Substitutions in a nanobody against bacterial ribosomal protein uL22

The binder covered a mostly helical surface of uL22, a protein of the large ribosomal subunit. The patch was rich in valine and other nonpolar residues, with an arginine and several aspartates around them and a short loop along one edge.

Target sequence: MTATAALRHLRMSPRKLRPLCNEVRGKKVGDAVSFLMACRRKAAVPLLKLVRSAVANADRKGGVDVDNLYIRELLCDQGVTMKRWLTRAKGSASPILKRSSHLKVVLDEFTQ

Starting nanobody: QVQLQESGGGLVQAGGSLRLSCAASEHTDNIPAVGWFRQAPGKEREFVAAIYWFFDKTYYADSVKGRFTISRDNAKRTQYLQMSSLKPEDTAVYYCAAQRRFGSVRTPENYDYWGQGTQVTVSS

Co-folded model of the target and the binder:
């Protein structure tokens, strides 16, 4: 049985998220949560929310043992990048890029 | 270090109710899971109930499902095991336990902190 969750249009660049995604991909859910809770990076917060949502979705499908769940997939895609303009002296402007991300997690039960 | 102290055990008649308490020496927000185990004379320690804090997910042994409820009061740093419809076979020393890191809640070896135990005796 698999369960998924997604977090779209997250206002955080993929550069901040992907290192943490790489650390927890493939881990048992409990191990992933332990790592993320000890992590001081701001990017851990949306990942924790994502995993919690996926576990809740798995639970709705028929009740699952959290001990048997692992992160099968964890995708971090680039979302829309917004341009903002910083006005400079002499009438010029410089662009500021506001990047976003889409996260998706797939949980699966592992075989004993 | 977290220190656990059980209370609330005693003698109760079959069909009765009892609430066990487990007080922690420190705040338990960083504790992944807490659980209750019991051991009757001549038997191995067995799983009774547990809760994963982060997931708010509870687990019960089949023998107590529907009769026991685990809960907590974070303000008092205390967890509770509410036992009802007690049977003589529930007679045992009850231990509360806490994990330092996530693992199976049903396995005693995955718990790092243990209380001293409290005796529950259910008479006919």
């Amino acid at each position: 049985m698999t369960a998924t969750a997604a977090l779209r249009h997250l206002r955080m660049s993929p550069r901040k998220l992907r290192p943490l995604c790489n650390e927890v991909r493939g881990k048992k859910v409990g191990d992933a949560v332990s790592f993320l809770m000890a992590c001081r990076r701001k990017a851990a917060v949306p990942l924790l929310k994502l995993v919690r949502s996926a576990v809740a979705n798995a639970d709705r499908k028929g009740g699952v043992d959290v001990d048997n769940l692992y992160i099968r997939e964890l995708l971090c895609d680039q979302g829309v990048t917004m341009k903002r303009w910083l006005t400079r002296a002499k009438g010029s402007a410089s662009p500021i890029l506001k990047r976003s991300s889409h996260l998706k997690v797939v949980l699966d039960e592992f075989t004993q | 270090q977290v220190q656990l102290q059980e209370s609330g055990g005693g003698l109760v008649q079959a069909g009765g109710s009892l609430r066990l308490s487990c007080a922690a020496s420190e705040h338990t927000d960083n504790i992944p899971a807490v659980g209750w185990f019991r051991q009757a004379p001549g038997k191995e320690r067995e799983f009774v109930a547990a809760i994963y804090w982060f997931f708010d997910k509870t687990y019960y042994a089949d023998s107590v499902k529907g009769r026991f409820t685990i809960s907590r009061d974070n303000a008092k740093r205390t967890q509770y095991l509410q036992m009802s419809s007690l049977k003589p076979e529930d007679t045992a020393v009850y231990y509360c336990a806490a994990q330092r890191r996530f693992g199976s809640v049903r396995t005693p070896e995955n718990y790092d902190y243990w209380g001293q135990g409290t005796q529950v005796t259910v008479s006919s």

All structures and outcomes here came from prediction, not measurement, and real binding may differ. Residues were numbered sequentially along each chain, not by an antibody scheme.

At the start, the binder's CDR2 placed F54 and F55 against the nonpolar patch, with Y52, K57 and Y59 reaching toward the target's aspartates. CDR3 supplied contacts through F102, S104 and R106. Each step modified the best design so far and was compared with it.

Step 1, F55W, had much lower predicted affinity than the starting design. The binder's F55 had rested among target V29, V33, V55 and V66, and the variant could not be placed reliably. Tryptophan's larger ring may have been too bulky for this cluster of valines.

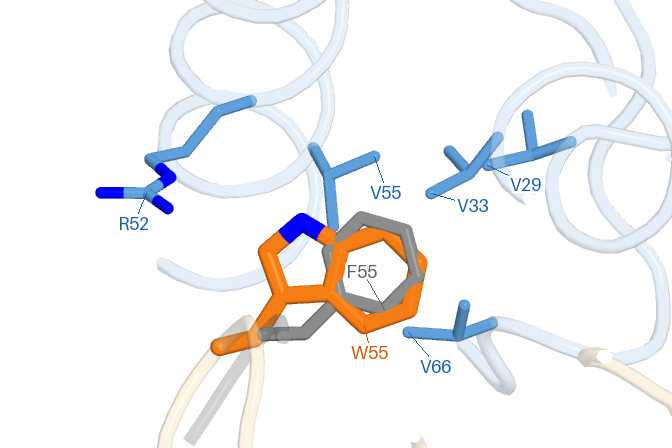
F55W beside target V29, V33, R52, V55 and V66, with the old side chain gray, the new one orange and target residues blue. Throughout, dashed lines are the polar contacts of just the one model drawn; some don't hold up in repeat predictions, and the text doesn't count them.

With Y59W + F102V in step 2, binding was expected to fall sharply. In the binder, Y59 had touched target D65 and hydrogen-bonded to the backbone of V66, while F102 lay against target G30, V33 and S34. No dependable pose emerged, and this step alone could not apportion the loss.

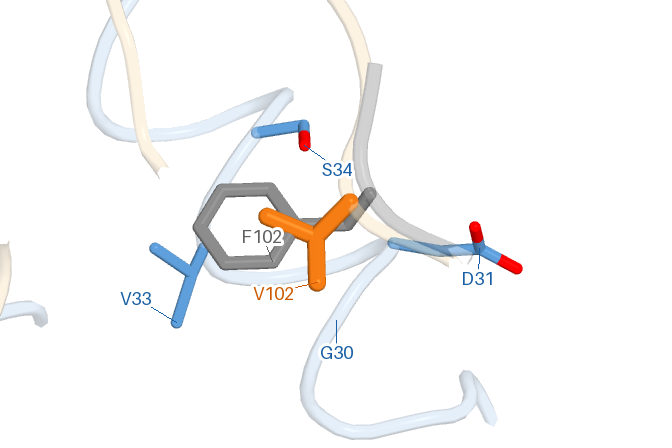
F102V near target G30, D31, V33 and S34.

The predicted consequence of F55V, in step 3, was far weaker binding. Valine kept the position nonpolar but probably could not reach across the target valines as phenylalanine had, though the variant's placement was uncertain. Both a larger and a smaller side chain had now fared badly.

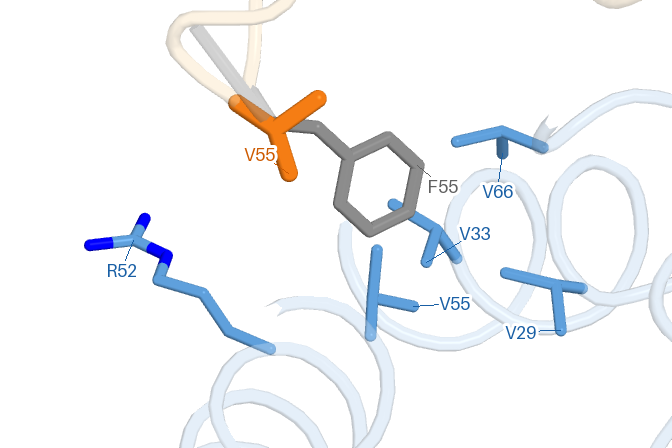
F55V, laid onto the earlier design's pose, with target V29, V33, V55 and V66.

For F102V alone, step 4, computed binding moved downward. The model settled on no clear pose, but a short branched side chain would plausibly cover less of target G30, V33 and S34 than a flat ring. The drop was milder than in step 2, suggesting that Y59W had added a cost there.

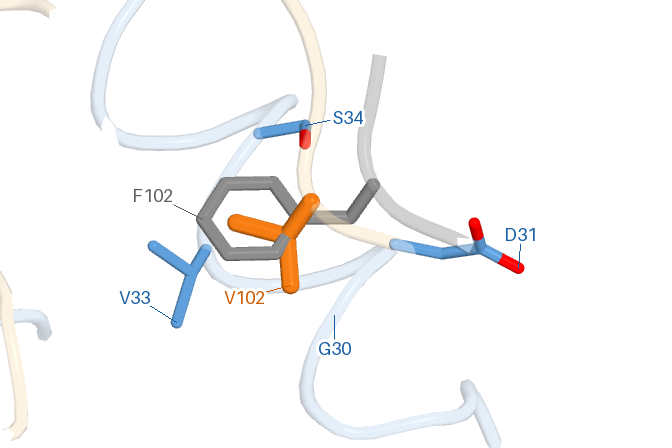
F102V against target G30, D31, V33 and S34.

Step 5, F54I + G103Y, gave lower predicted affinity. The binder's F54 had packed against target V33, L48 and R52, and its G103 had only grazed target D67. Losing the ring or crowding CDR3 with a tyrosine could each have been responsible, and the pose was too uncertain to tell.

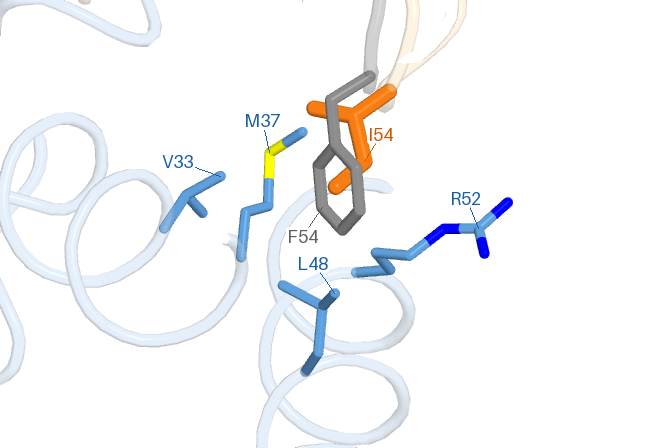
F54I with target V33, M37, L48 and R52.

With F54M in step 6, binding was expected to decrease. The new contacts could not be trusted, but this single substitution suggested that a nonpolar side chain was not enough. A flat ring can lie against both aliphatic groups and an arginine, and flexible methionine may have suited target V33, L48 and R52 less well.

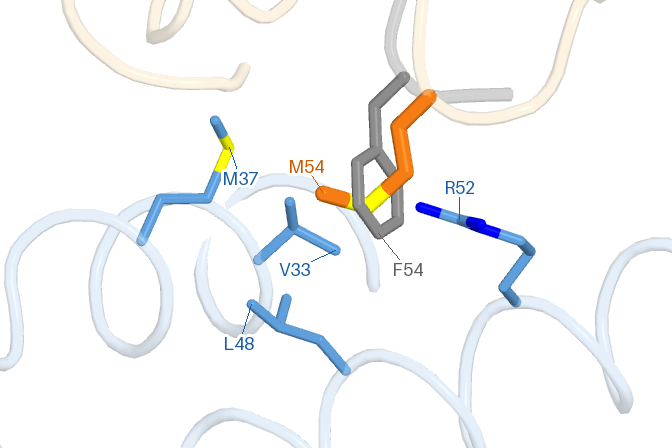
F54M with target V33, M37, L48 and R52.

In step 7, Y59V left predicted binding about where it had been. The tyrosine's contact with target D65 and its hydrogen bond to the V66 backbone disappeared, and the valine found no lasting partner. Those contacts therefore seemed dispensable in this design. With no gain, the substitution was not kept.

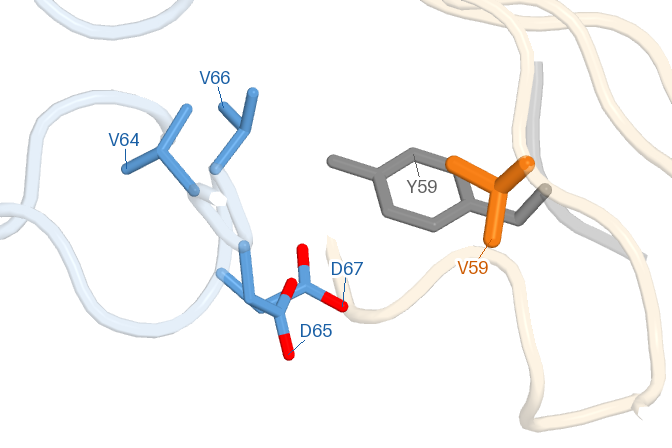
Y59V beside target V64, D65, V66 and D67.

For F55V + Y59V, step 8, computed binding went steeply down, and no reliable arrangement was found. Since Y59V alone had been neutral and F55V alone very costly, the likely cause was again the loss of the ring among the target valines.

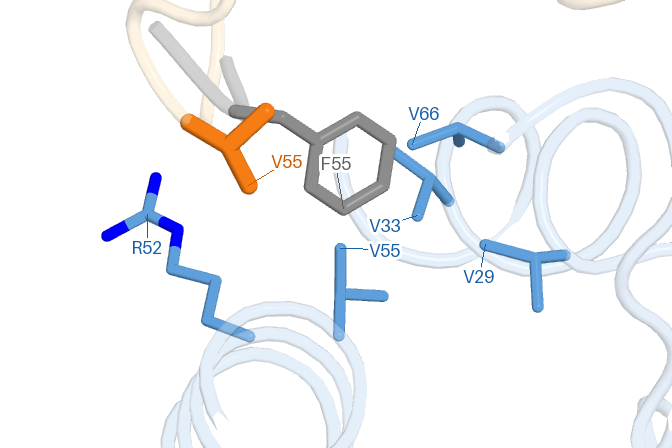
F55V among target V29, V33, V55 and V66.

Step 9, F54Y + S104T, had lower predicted affinity. Tyrosine kept the ring at binder position 54 but brought a hydroxyl toward target V33 and L48. Threonine added a methyl where the binder's S104 had hydrogen-bonded to target D67. Without a trustworthy pose, neither could be singled out.

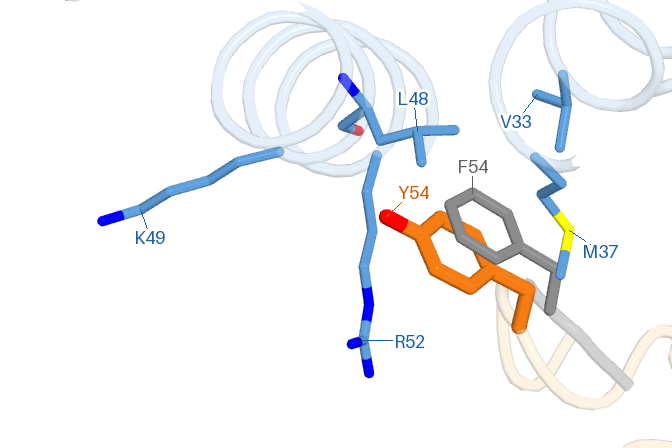
F54Y near target V33, M37, L48, K49 and R52.

With F54T + R106Y in step 10, binding was expected to drop a long way. The pair removed the ring that had packed on target V33, L48 and R52, along with the charge behind the binder's R106 salt bridge to target D65. Either loss could have mattered, and the complex was poorly defined.

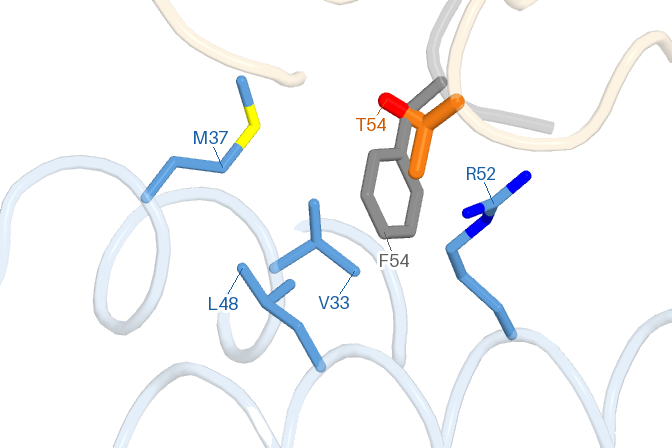
F54T near target V33, M37, L48 and R52.

The predicted effect of F54Y + Y59R, in step 11, was weaker binding. An arginine might in principle have paired with target D65, but the model gave no firm pose to support that. Both variants containing F54Y had now lost ground, hinting that its hydroxyl was unwelcome, although it was never tried alone.

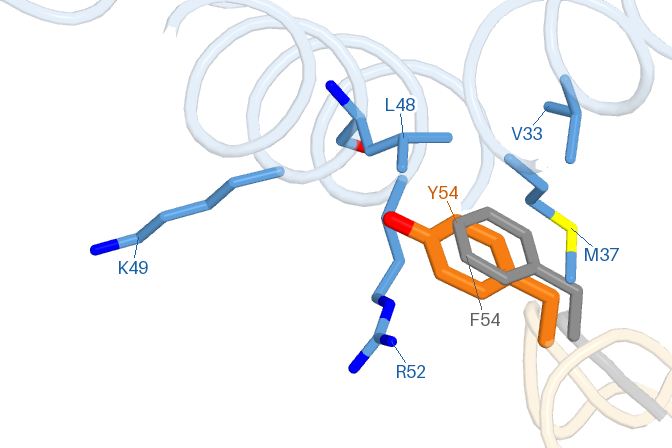
F54Y alongside target V33, M37, L48, K49 and R52.

For F54L + F55S, step 12, computed binding went sharply downward. Both binder rings on the nonpolar patch were gone, and a small polar serine stood in for the one that had sat among the target valines. The variant had no convincing placement, consistent with earlier substitutions at both positions.

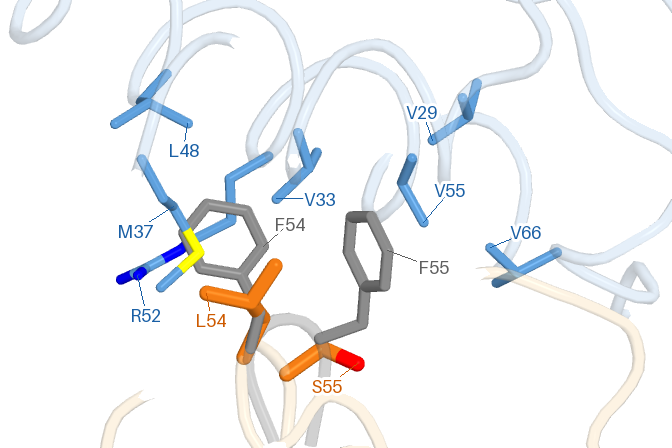
F54L + F55S, laid onto the earlier design's pose, with target V29, V33, L48, R52, V55 and V66.

Step 13, N30S + K57I, had much higher predicted affinity and became the best design so far. Binder position 30, in CDR1, had no consistent target contact before or after. The binder's K57 had formed a salt bridge with target D59. Isoleucine gave this up but stayed against D59 and also reached target V66.

Elsewhere, the binder's Y59 gained a hydrogen bond to the backbone of target V64, while its Y52 and S104 lost theirs to target D67. Extending the nonpolar contact may have been worth more than an exposed salt bridge, which competes with water, but the two substitutions were not separated here. Both were carried forward.

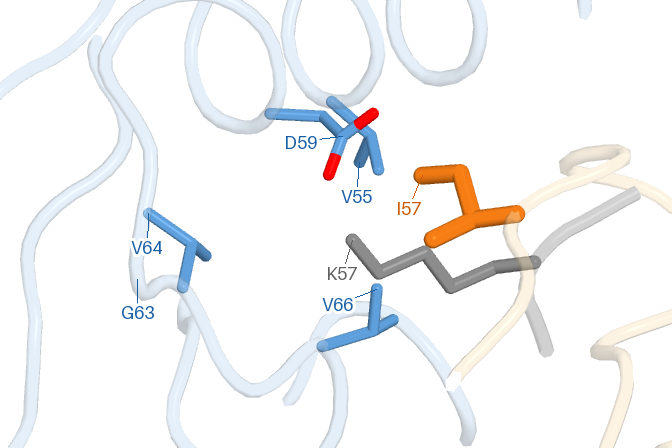
K57I with target V55, D59, G63, V64 and V66.

With F102Y in step 14, binding was expected to increase further, and the substitution was kept. In the preceding design the binder's F102 had touched target G30 and V33, whereas tyrosine touched only G30. The contacts did not explain the gain. Taken with F102V, the result suggested that a ring suited this position and that a hydroxyl could be accommodated.

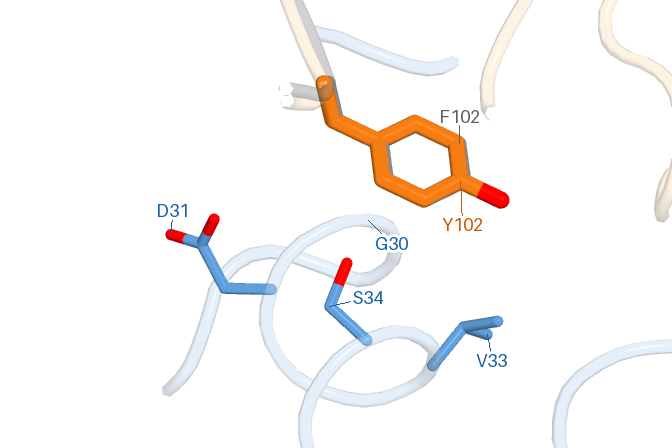
F102Y beside target G30, D31, V33 and S34.

The predicted consequence of Y52K, in step 15, was weaker binding. The lysine kept the tyrosine's contact with target V66 and added a salt bridge to D67. However, the binder's Y59 lost its contact with target D65 and its hydrogen bonds to the V64 and V66 backbone. The ring at binder position 52 may have helped seat CDR2 against the target loop, a role the new charge pair did not seem to replace.

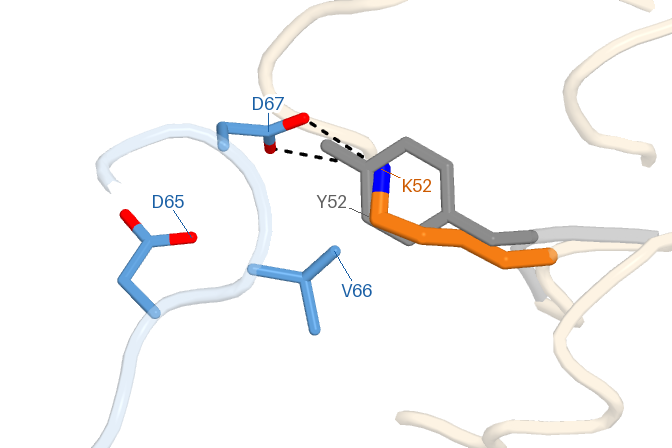
Y52K beside target D65, V66 and D67.

For S30N + I57V, step 16, computed binding stayed level, and the pair was not kept. Valine touched target D59 and V66 just as isoleucine had, and binder position 30 only brushed target M37 as either serine or asparagine. Restoring asparagine without an evident penalty suggested that the gain in step 13 had come mainly from binder position 57.

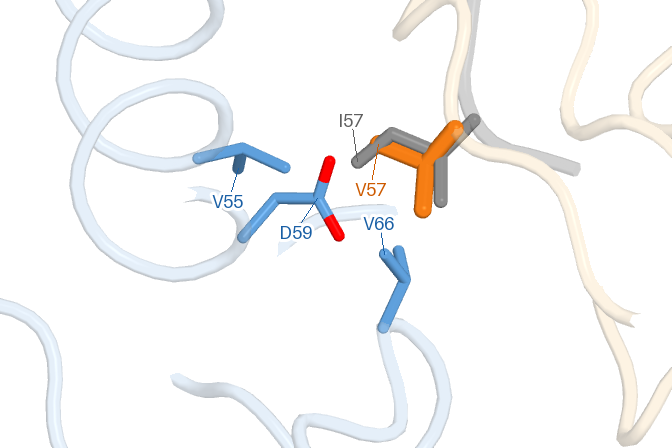
I57V with target V55, D59 and V66.

The best design overall was that of step 14, carrying N30S + K57I + F102Y. Its predicted binding was far better than at the start, and its interface was modelled with confidence.

Final nanobody: QVQLQESGGGLVQAGGSLRLSCAASEHTDSIPAVGWFRQAPGKEREFVAAIYWFFDITYYADSVKGRFTISRDNAKRTQYLQMSSLKPEDTAVYYCAAQRRYGSVRTPENYDYWGQGTQVTVSS

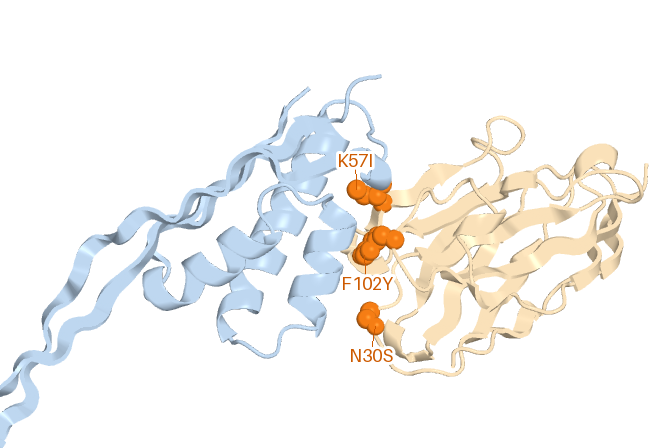
The whole final complex, with the target pale blue, the binder pale orange and the side chains that differ from the start as orange spheres.

For this target, the predictions favored an aromatic center in the binder's CDR2. In the final model, F54 packed on target V33, M37, L48 and R52, with a backbone hydrogen bond to R52, and F55 sat against target V29, V33, R52, V55 and V66. Every variant that replaced either phenylalanine was predicted to bind less well, and position 55 was especially sensitive to size.

Around that center, the predictions favored a branched nonpolar residue, isoleucine or valine, at binder position 57 against target D59 and V66. They also favored tyrosine at binder position 52 on target V66, and a ring, preferably tyrosine, at binder position 102 over target G30. The binder's Y59 hydrogen-bonded to the target loop backbone, though valine had been tolerated there in the starting design. The binder's S104 made a backbone hydrogen bond to target D67, and its framework R72 lay near the like charge of target R52, a possible repulsion that went untested.

The predictions argued against shrinking the binder's rings at positions 54, 55 and 102, enlarging the one at 55, or choosing lysine simply because a target aspartate was close. At binder positions 52 and 57, the designs with uncharged side chains had better computed binding than those with the salt bridge.